# Side-chain swaps in a nanobody against NADH-cytochrome b5 reductase 1

The target was the FAD-binding FR-type domain of NADH-cytochrome b5 reductase 1 from *Dictyostelium discoideum*.

Target: QEYRKFQLKEKFIVNHNTRIFRFALPNEDDILGLPIGQHISLRAVVGGKEVYRPYTPISSDEERGYFDLLIKVYEKGAMSGYVDNMFIGDSIEVKGPKGKFNYQ

Starting nanobody, numbered sequentially along the chain: EVQLVESGGGLVKPGGSLRLSCAASGFAVGDNTMAWFRQAPGKEREFVSAIHASGTTLYADSVKGRFTISRDNAKNSLYLQMNSLRAEDTAVYYCAAPISEPYRGGLPRVKEYWGQGTLVTVSS

This is the structural model for those sequences.
């Protein structure tokens, strides 16, 4: 099991409670390499408890150097609130479906 | 033009109190999330506290019960009341605002504005 840290690069406003969060890959030419239909898992500590949530990126491997998550933010949602409170340059722990990321 | 200017830092003994202020211009404090961060020498910047437009507040575990974030929308200012200060609270404190701005050809983007910081030193 391997969680890696990815930095928040950009945040886009879709509507009043929905955001796109863009996370940087290590190199500008990297792709995430996530198979179609697979998800990644985020891990964070919220209120002293570890929280785990799966997300399927909305970006494709044609988009190099980053991946995007579309997240609806709930007032009492632990992970969605955590991510929405991140500033640019903050990192979150992410694991791929088989513990791999393909940094090409 | 968006600007954030912090003030109120200084030297204080352990157990003492300080109140930091952040004067904002170019946007309304009450319409945005506002946050305090701090950075000690040789360390990464760390989150301290935030207040959302709704008034909901958030605190890092290390400051809960000791620090209180607040705002005054009429003065367009953000505050951090720091009580029971400890040596490990020594840092430059930054006011920050994530502001939604129009983006050409796409969805609005959040741009983060930061003040220049105010130094808090907690020492005997």
């Amino acid at each position: 099991q391997e969680y890696r840290k990815f930095q928040l690069k950009e945040k886009f406003i879709v509507n009043h409670n929905t955001r796109i969060f863009r996370f940087a890959l290590p190199n500008e030419d990297d792709i995430l390499g996530l198979p179609i239909g697979q998800h990644i898992s985020l891990r964070a500590v919220v209120g002293g408890k570890e929280v785990y949530r799966p997300y399927t990126p909305i970006s494709s491997d044609e988009e190099r150097g980053y991946f995007d998550l579309l997240i609806k933010v709930y007032e009492k949602g632990a992970m969605s609130g955590y991510v929405d409170n991140m500033f640019i340059g903050d990192s979150i722990e992410v694991k791929g479906p088989k513990g791999k990321f393909n940094y090409q | 033009e968006v600007q954030l200017v912090e003030s109120g830092g200084g030297l204080v003994k352990p157990g003492g109190s300080l109140r930091l202020s952040c004067a904002a211009s170019g946007f309304a404090v009450g319409d945005n999330t506002m946050a305090w961060f701090r950075q000690a020498p040789g360390k990464e910047r760390e989150f301290v506290s935030a207040i959302h437009a709704s008034g909901t507040t958030l605190y890092a575990d290390s400051v809960k019960g000791r620090f209180t974030i607040s705002r005054d929308n009429a003065k367009n200012s953000l505050y951090l009341q720091m009580n029971s200060l400890r040596a490990e609270d020594t840092a430059v404190y930054y006011c920050a605002a994530p502001i939604s701005e129009p983006y050409r050809g796409g969805l609005p983007r959040v741009k983060e504005y930061w003040g220049q910081g105010t130094l808090v030193t907690v020492s005997s």

Every structure and effect described here was computed, with nothing measured in a laboratory.

## Step 1: L107I

The swap L107I, in the binder's CDR3 loop, was predicted to be deleterious. Leucine had rested against target F12 and V14, whereas the variant could not be placed reliably. Isoleucine branches nearer the backbone, which may have fitted poorly in this version of the loop. The starting design remained the baseline.

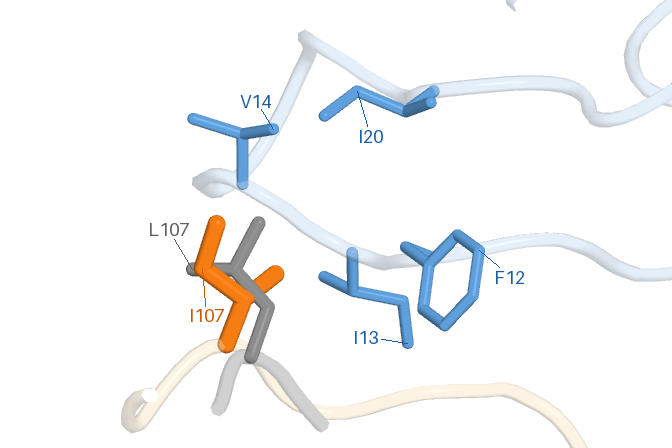
L107I is shown with the old side chain gray, the new one orange, and target F12, I13, V14 and I20 blue. Only one of the repeated predictions is pictured each time, with dashes for its possible hydrogen bonds; only those that persist from model to model count as bonds in the text.

## Step 2: L58V, L107Y and E112L

Together, L58V in CDR2 and L107Y and E112L in CDR3 scored below the baseline. Binder E112 had lain against target F87 and I88 and hydrogen-bonded to the I88 backbone, a bond leucine's side chain cannot make. No clear binding arrangement emerged, and no single swap could be blamed.

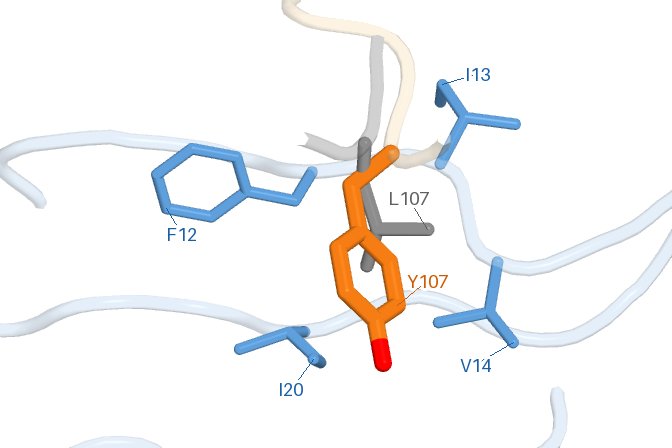
L107Y is overlaid on the baseline pose beside target F12, I13, V14 and I20.

## Step 3: H52Y

H52Y in CDR2 made binding less likely, by the model. Histidine had only grazed target N85. The larger tyrosine ring may have been awkward beside this polar helix residue, although the variant's placement was too uncertain to tell.

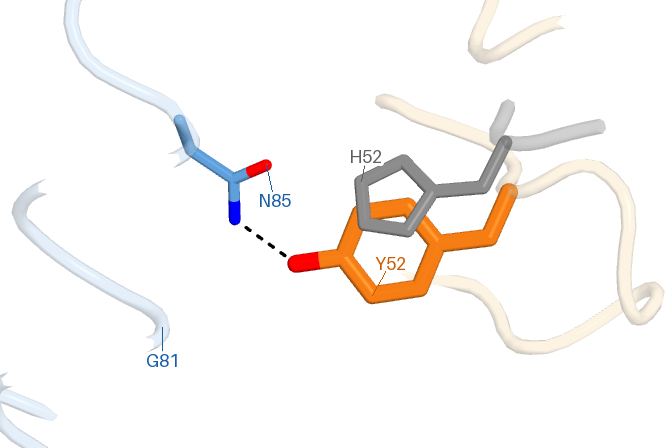
H52Y appears with target G81 and N85.

## Step 4: H52Y, V110A and E112K

Combining H52Y with the CDR3 swaps V110A and E112K was predicted to be damaging. Binder V110 had contacted target K11 and I13, with a backbone-to-backbone hydrogen bond to K11. Alanine offered less packing surface and lysine reversed the charge at 112, but without a dependable complex their effects could not be separated from that of H52Y.

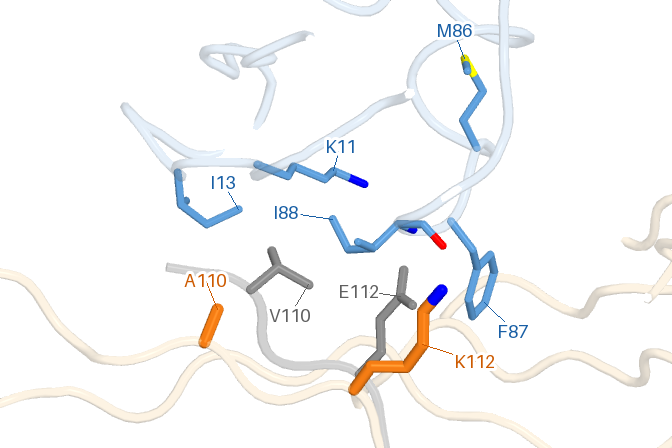
E112K and V110A are overlaid on the baseline pose near target K11, I13, F87 and I88.

## Step 5: L58W

The CDR2 swap L58W scored below the baseline. Leucine had just reached target N85, and with tryptophan the binder found no convincing position. The bulky ring may have been difficult to accommodate there.

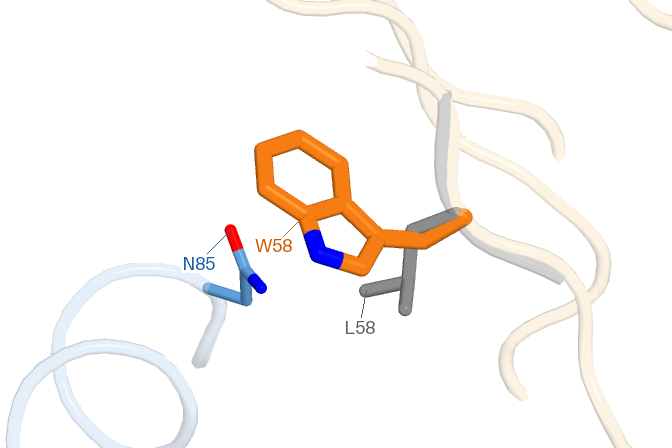
L58W is overlaid on the baseline pose beside target N85.

## Step 6: P98K

P98K in CDR3 was predicted to be beneficial and entered the baseline. Lysine kept proline's contact with target F87 and added a hydrogen bond to the backbone of target M86. Its long hydrocarbon stem and terminal amine suit a site where an aromatic ring adjoins backbone carbonyls. That gain apparently outweighed the nearby positive charge of target K11.

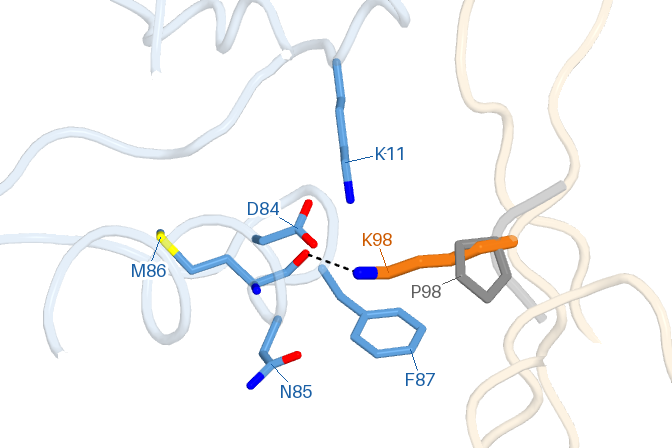
P98K is shown among target K11, D84, N85, M86 and F87.

## Step 7: V110Y

With V110Y in CDR3, the design scored far below the new baseline. Valine had fitted against target K11 and I13 where the two backbones paired. Tyrosine may have been too large for that close approach, and the variant had no trustworthy pose.

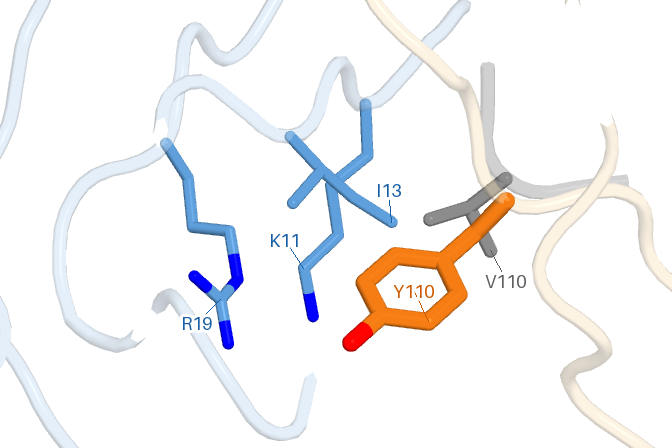
V110Y appears beside target K11, I13 and R19.

## Step 8: T33I

T33I in CDR1 was predicted to be strongly deleterious. Threonine had made no consistent target contact, and the variant could not be positioned reliably, so the contacts did not explain the loss.

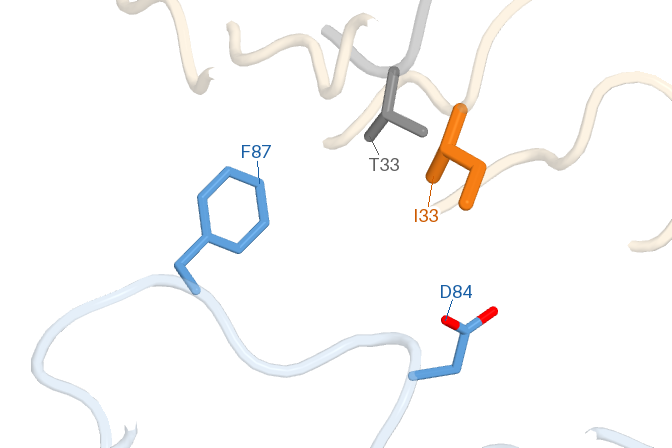
T33I is shown with target D84 and F87.

## Step 9: L58Q

By the model, L58Q in CDR2 left the nanobody much less likely to bind. In this baseline, leucine lay against target N85. The more polar, flexible glutamine may have packed less well, though its contacts remained unresolved.

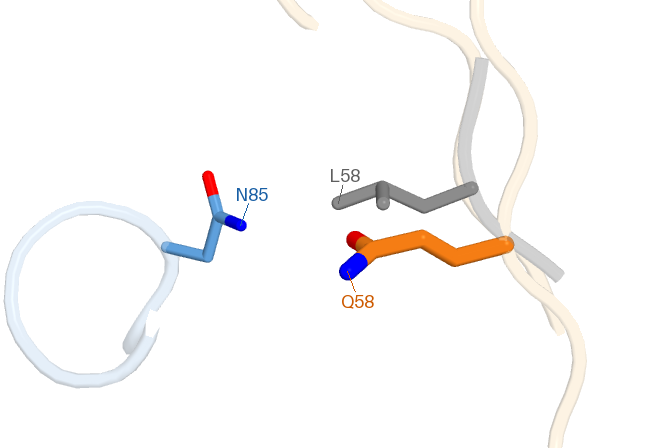
L58Q appears next to target N85.

## Step 10: K98N

The CDR3 swap K98N was predicted to be severely damaging. Lysine had touched target F87 while bonding to the M86 backbone, and no reliable complex was found without it. Asparagine can also donate hydrogen bonds, so lysine's reach or charge probably mattered.

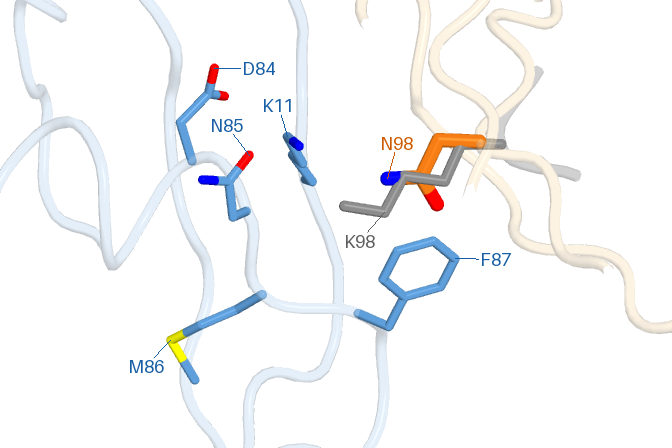
K98N is drawn with target K11, D84, N85, M86 and F87.

## Step 11: A96Y

A96Y, at the base of CDR3, scored far below the baseline. Alanine had brushed target F87. Tyrosine could in principle stack on that ring, but the binder's placement became uncertain, suggesting too little room.

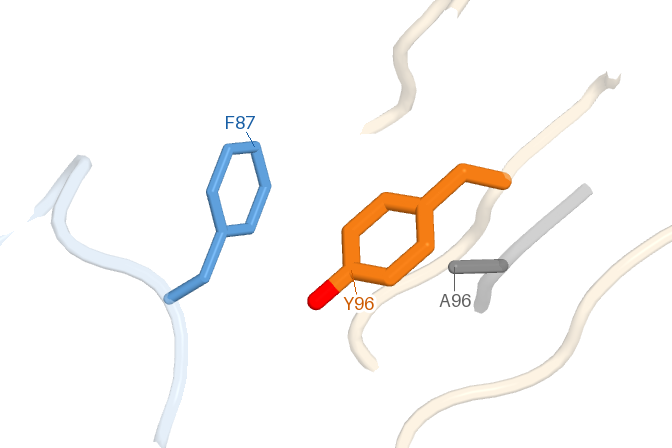
A96Y is shown beside target F87.

## Step 12: A96L, Y103H and E112G

The CDR3 swaps A96L, Y103H and E112G were predicted to be highly deleterious together. They added bulk near target F87, shrank the ring that had met target F12, and removed the side chain that had bonded to target I88. Any of these could have cost the binder its well-defined pose.

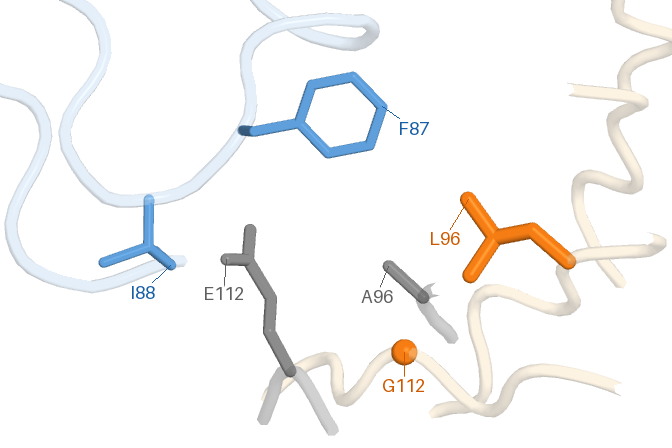
E112G and A96L appear with target F87 and I88.

## Step 13: S100L, L107W and E112Y

Modelled binding became far less likely with S100L, L107W and E112Y. All three enlarged CDR3 side chains, which had faced target I13, F12 and V14, and F87 and I88, respectively. Crowding was plausible, but no dependable structure showed where.

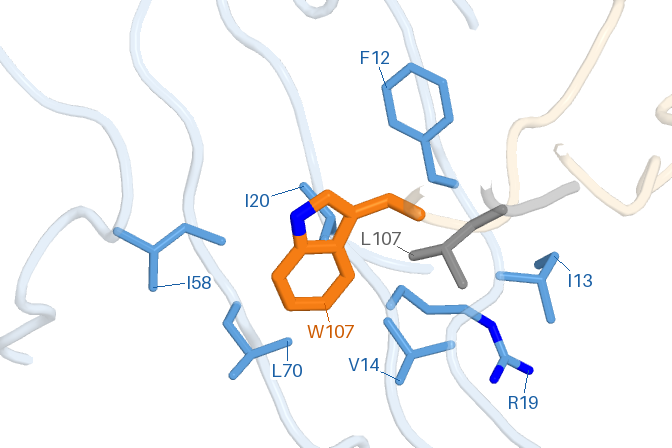
L107W is overlaid on the baseline pose among target residues including F12, I13, V14 and I20.

## Step 14: E112M

E112M in CDR3 was predicted to be roughly neutral and was not kept. The binder adopted a different pose, in which methionine met target F12 in place of glutamate's partners, F87 and I88. The similar outcome therefore did not show that methionine could do glutamate's job.

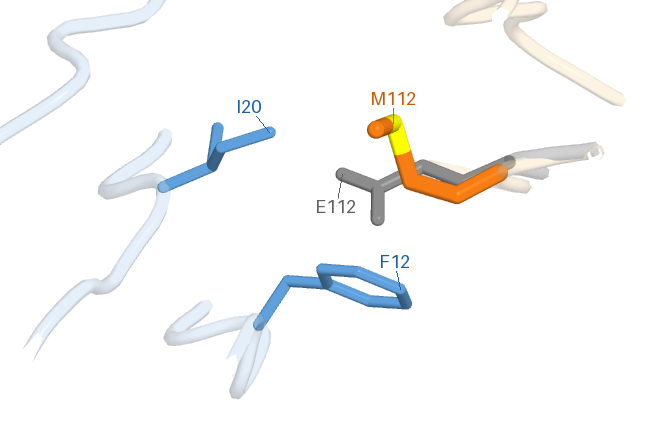
E112M is shown near target F12 and I20, with the old binder overlaid on the new pose.

## Step 15: H52K

H52K in CDR2 was predicted to be advantageous and joined P98K in the baseline. Histidine had by now formed a hydrogen bond to target N85, and lysine did likewise. The contacts alone did not explain the gain, although a flexible amine may have reached the amide more comfortably.

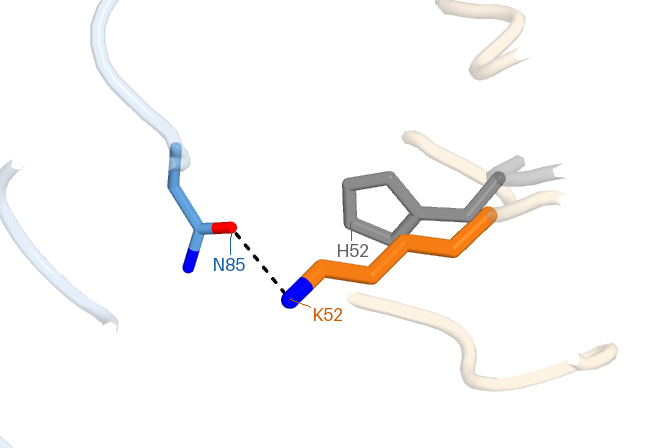
H52K is drawn beside target N85.

## Step 16: L58K, L107A and R109G

The combination of L58K, L107A and R109G scored far below the baseline. Binder R109 had formed a salt bridge with target E10 and leaned on F12, while binder L107 had covered target F12, I13 and V14. Both were cut back, and the leucine against target N85 gave way to a charged residue. The variant had no credible placement, and the individual costs were unknown.

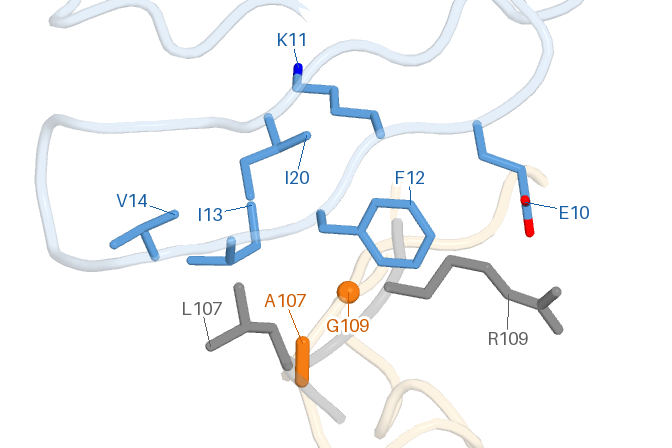
R109G and L107A are overlaid on the baseline pose along target E10 to V14 and I20.

## Step 17: S100A

S100A in CDR3 scored above the baseline and was carried forward. Serine and alanine both made only glancing contact with target I13, leaving the gain unexplained by contacts. Losing a hydroxyl beside a hydrophobic side chain may have helped.

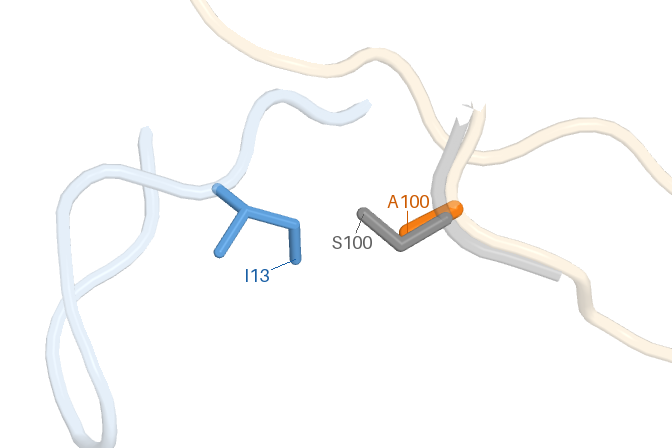
S100A appears beside target I13.

## Step 18: A35G, L58H and A100V

A35G, L58H and A100V, one in each CDR, were predicted to be very damaging as a set. Valine made fuller contact with target I13, but glycine lost alanine's contact with target F87, and histidine only skimmed target N85. The losses along the target's helix and loop may have outweighed any gain at its strand.

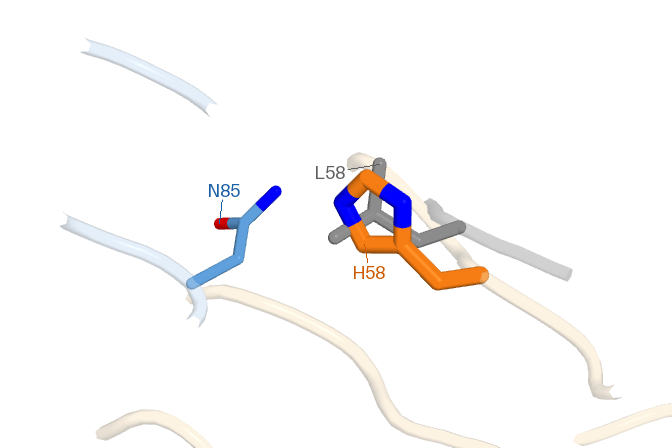
L58H is shown with target N85.

## Step 19: A28T, L107I and P108K

A28T in CDR1, with L107I and P108K in CDR3, was predicted to be beneficial, and all three were kept. Binder position 28 had no lasting target contact before or after. I107 retained only target F12, while K108 kept the backbone hydrogen bond to target I13 but lost proline's packing there. Binder W114 also lost contact with target F87.

These reduced contacts did not explain the improvement, and no swap could be credited individually. Because L107I alone had scored below the starting design, its effect probably depended on the surrounding sequence.

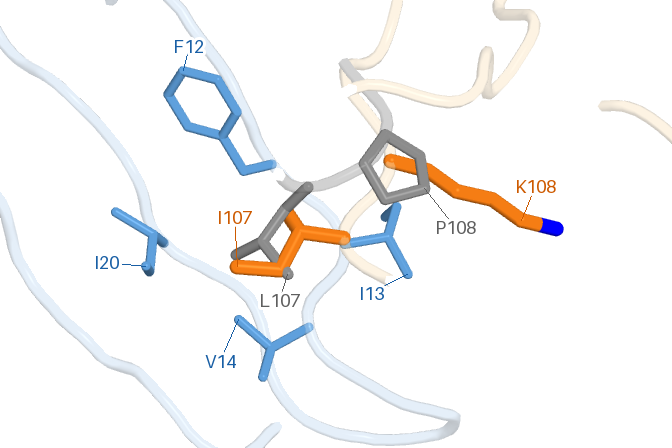
L107I and P108K appear with target F12, I13, V14 and I20.

## The final design

The best design carried A28T, H52K, P98K, S100A, L107I and P108K. It scored far above the start, with a confidently predicted interface.

Final nanobody: EVQLVESGGGLVKPGGSLRLSCAASGFTVGDNTMAWFRQAPGKEREFVSAIKASGTTLYADSVKGRFTISRDNAKNSLYLQMNSLRAEDTAVYYCAAKIAEPYRGGIKRVKEYWGQGTLVTVSS

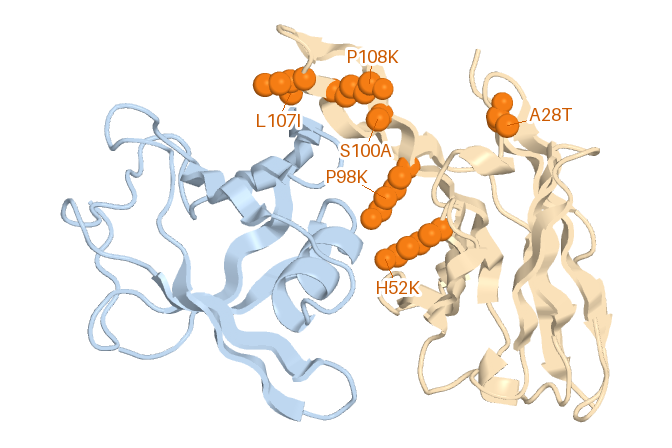
The final complex shows the target in pale blue and the binder in pale orange, with side chains that differ from the start as orange spheres.

## What this target wants from a binder

The predictions favored a binder that engaged two neighboring surfaces. Along the target's strand, binder positions 108 and 110 paired their backbones with target I13 and K11, and compact valine suited 110. Binder R109 supplied a positive charge for target E10 and joined aromatic Y103 and an aliphatic residue at 107 around target F12.

At the target's helix and loop, the predictions favored long hydrogen-bond donors. Binder K52 bonded to target N85, and binder K98 ultimately reached the backbones of target D84, N85 and M86. Leucine at binder position 58 lay against N85, and every variant replacing it scored lower. Target F87 was surrounded by binder A35, framework F37, K98 and E112, the last also bonding to the target I88 backbone.

Small alanine was favored at binder positions 96 and 100. The predictions argued against large aromatics at 52, 58, 96 and 110, asparagine at 98, and isoleucine at 33, even though the threonine there showed no consistent contact with the target.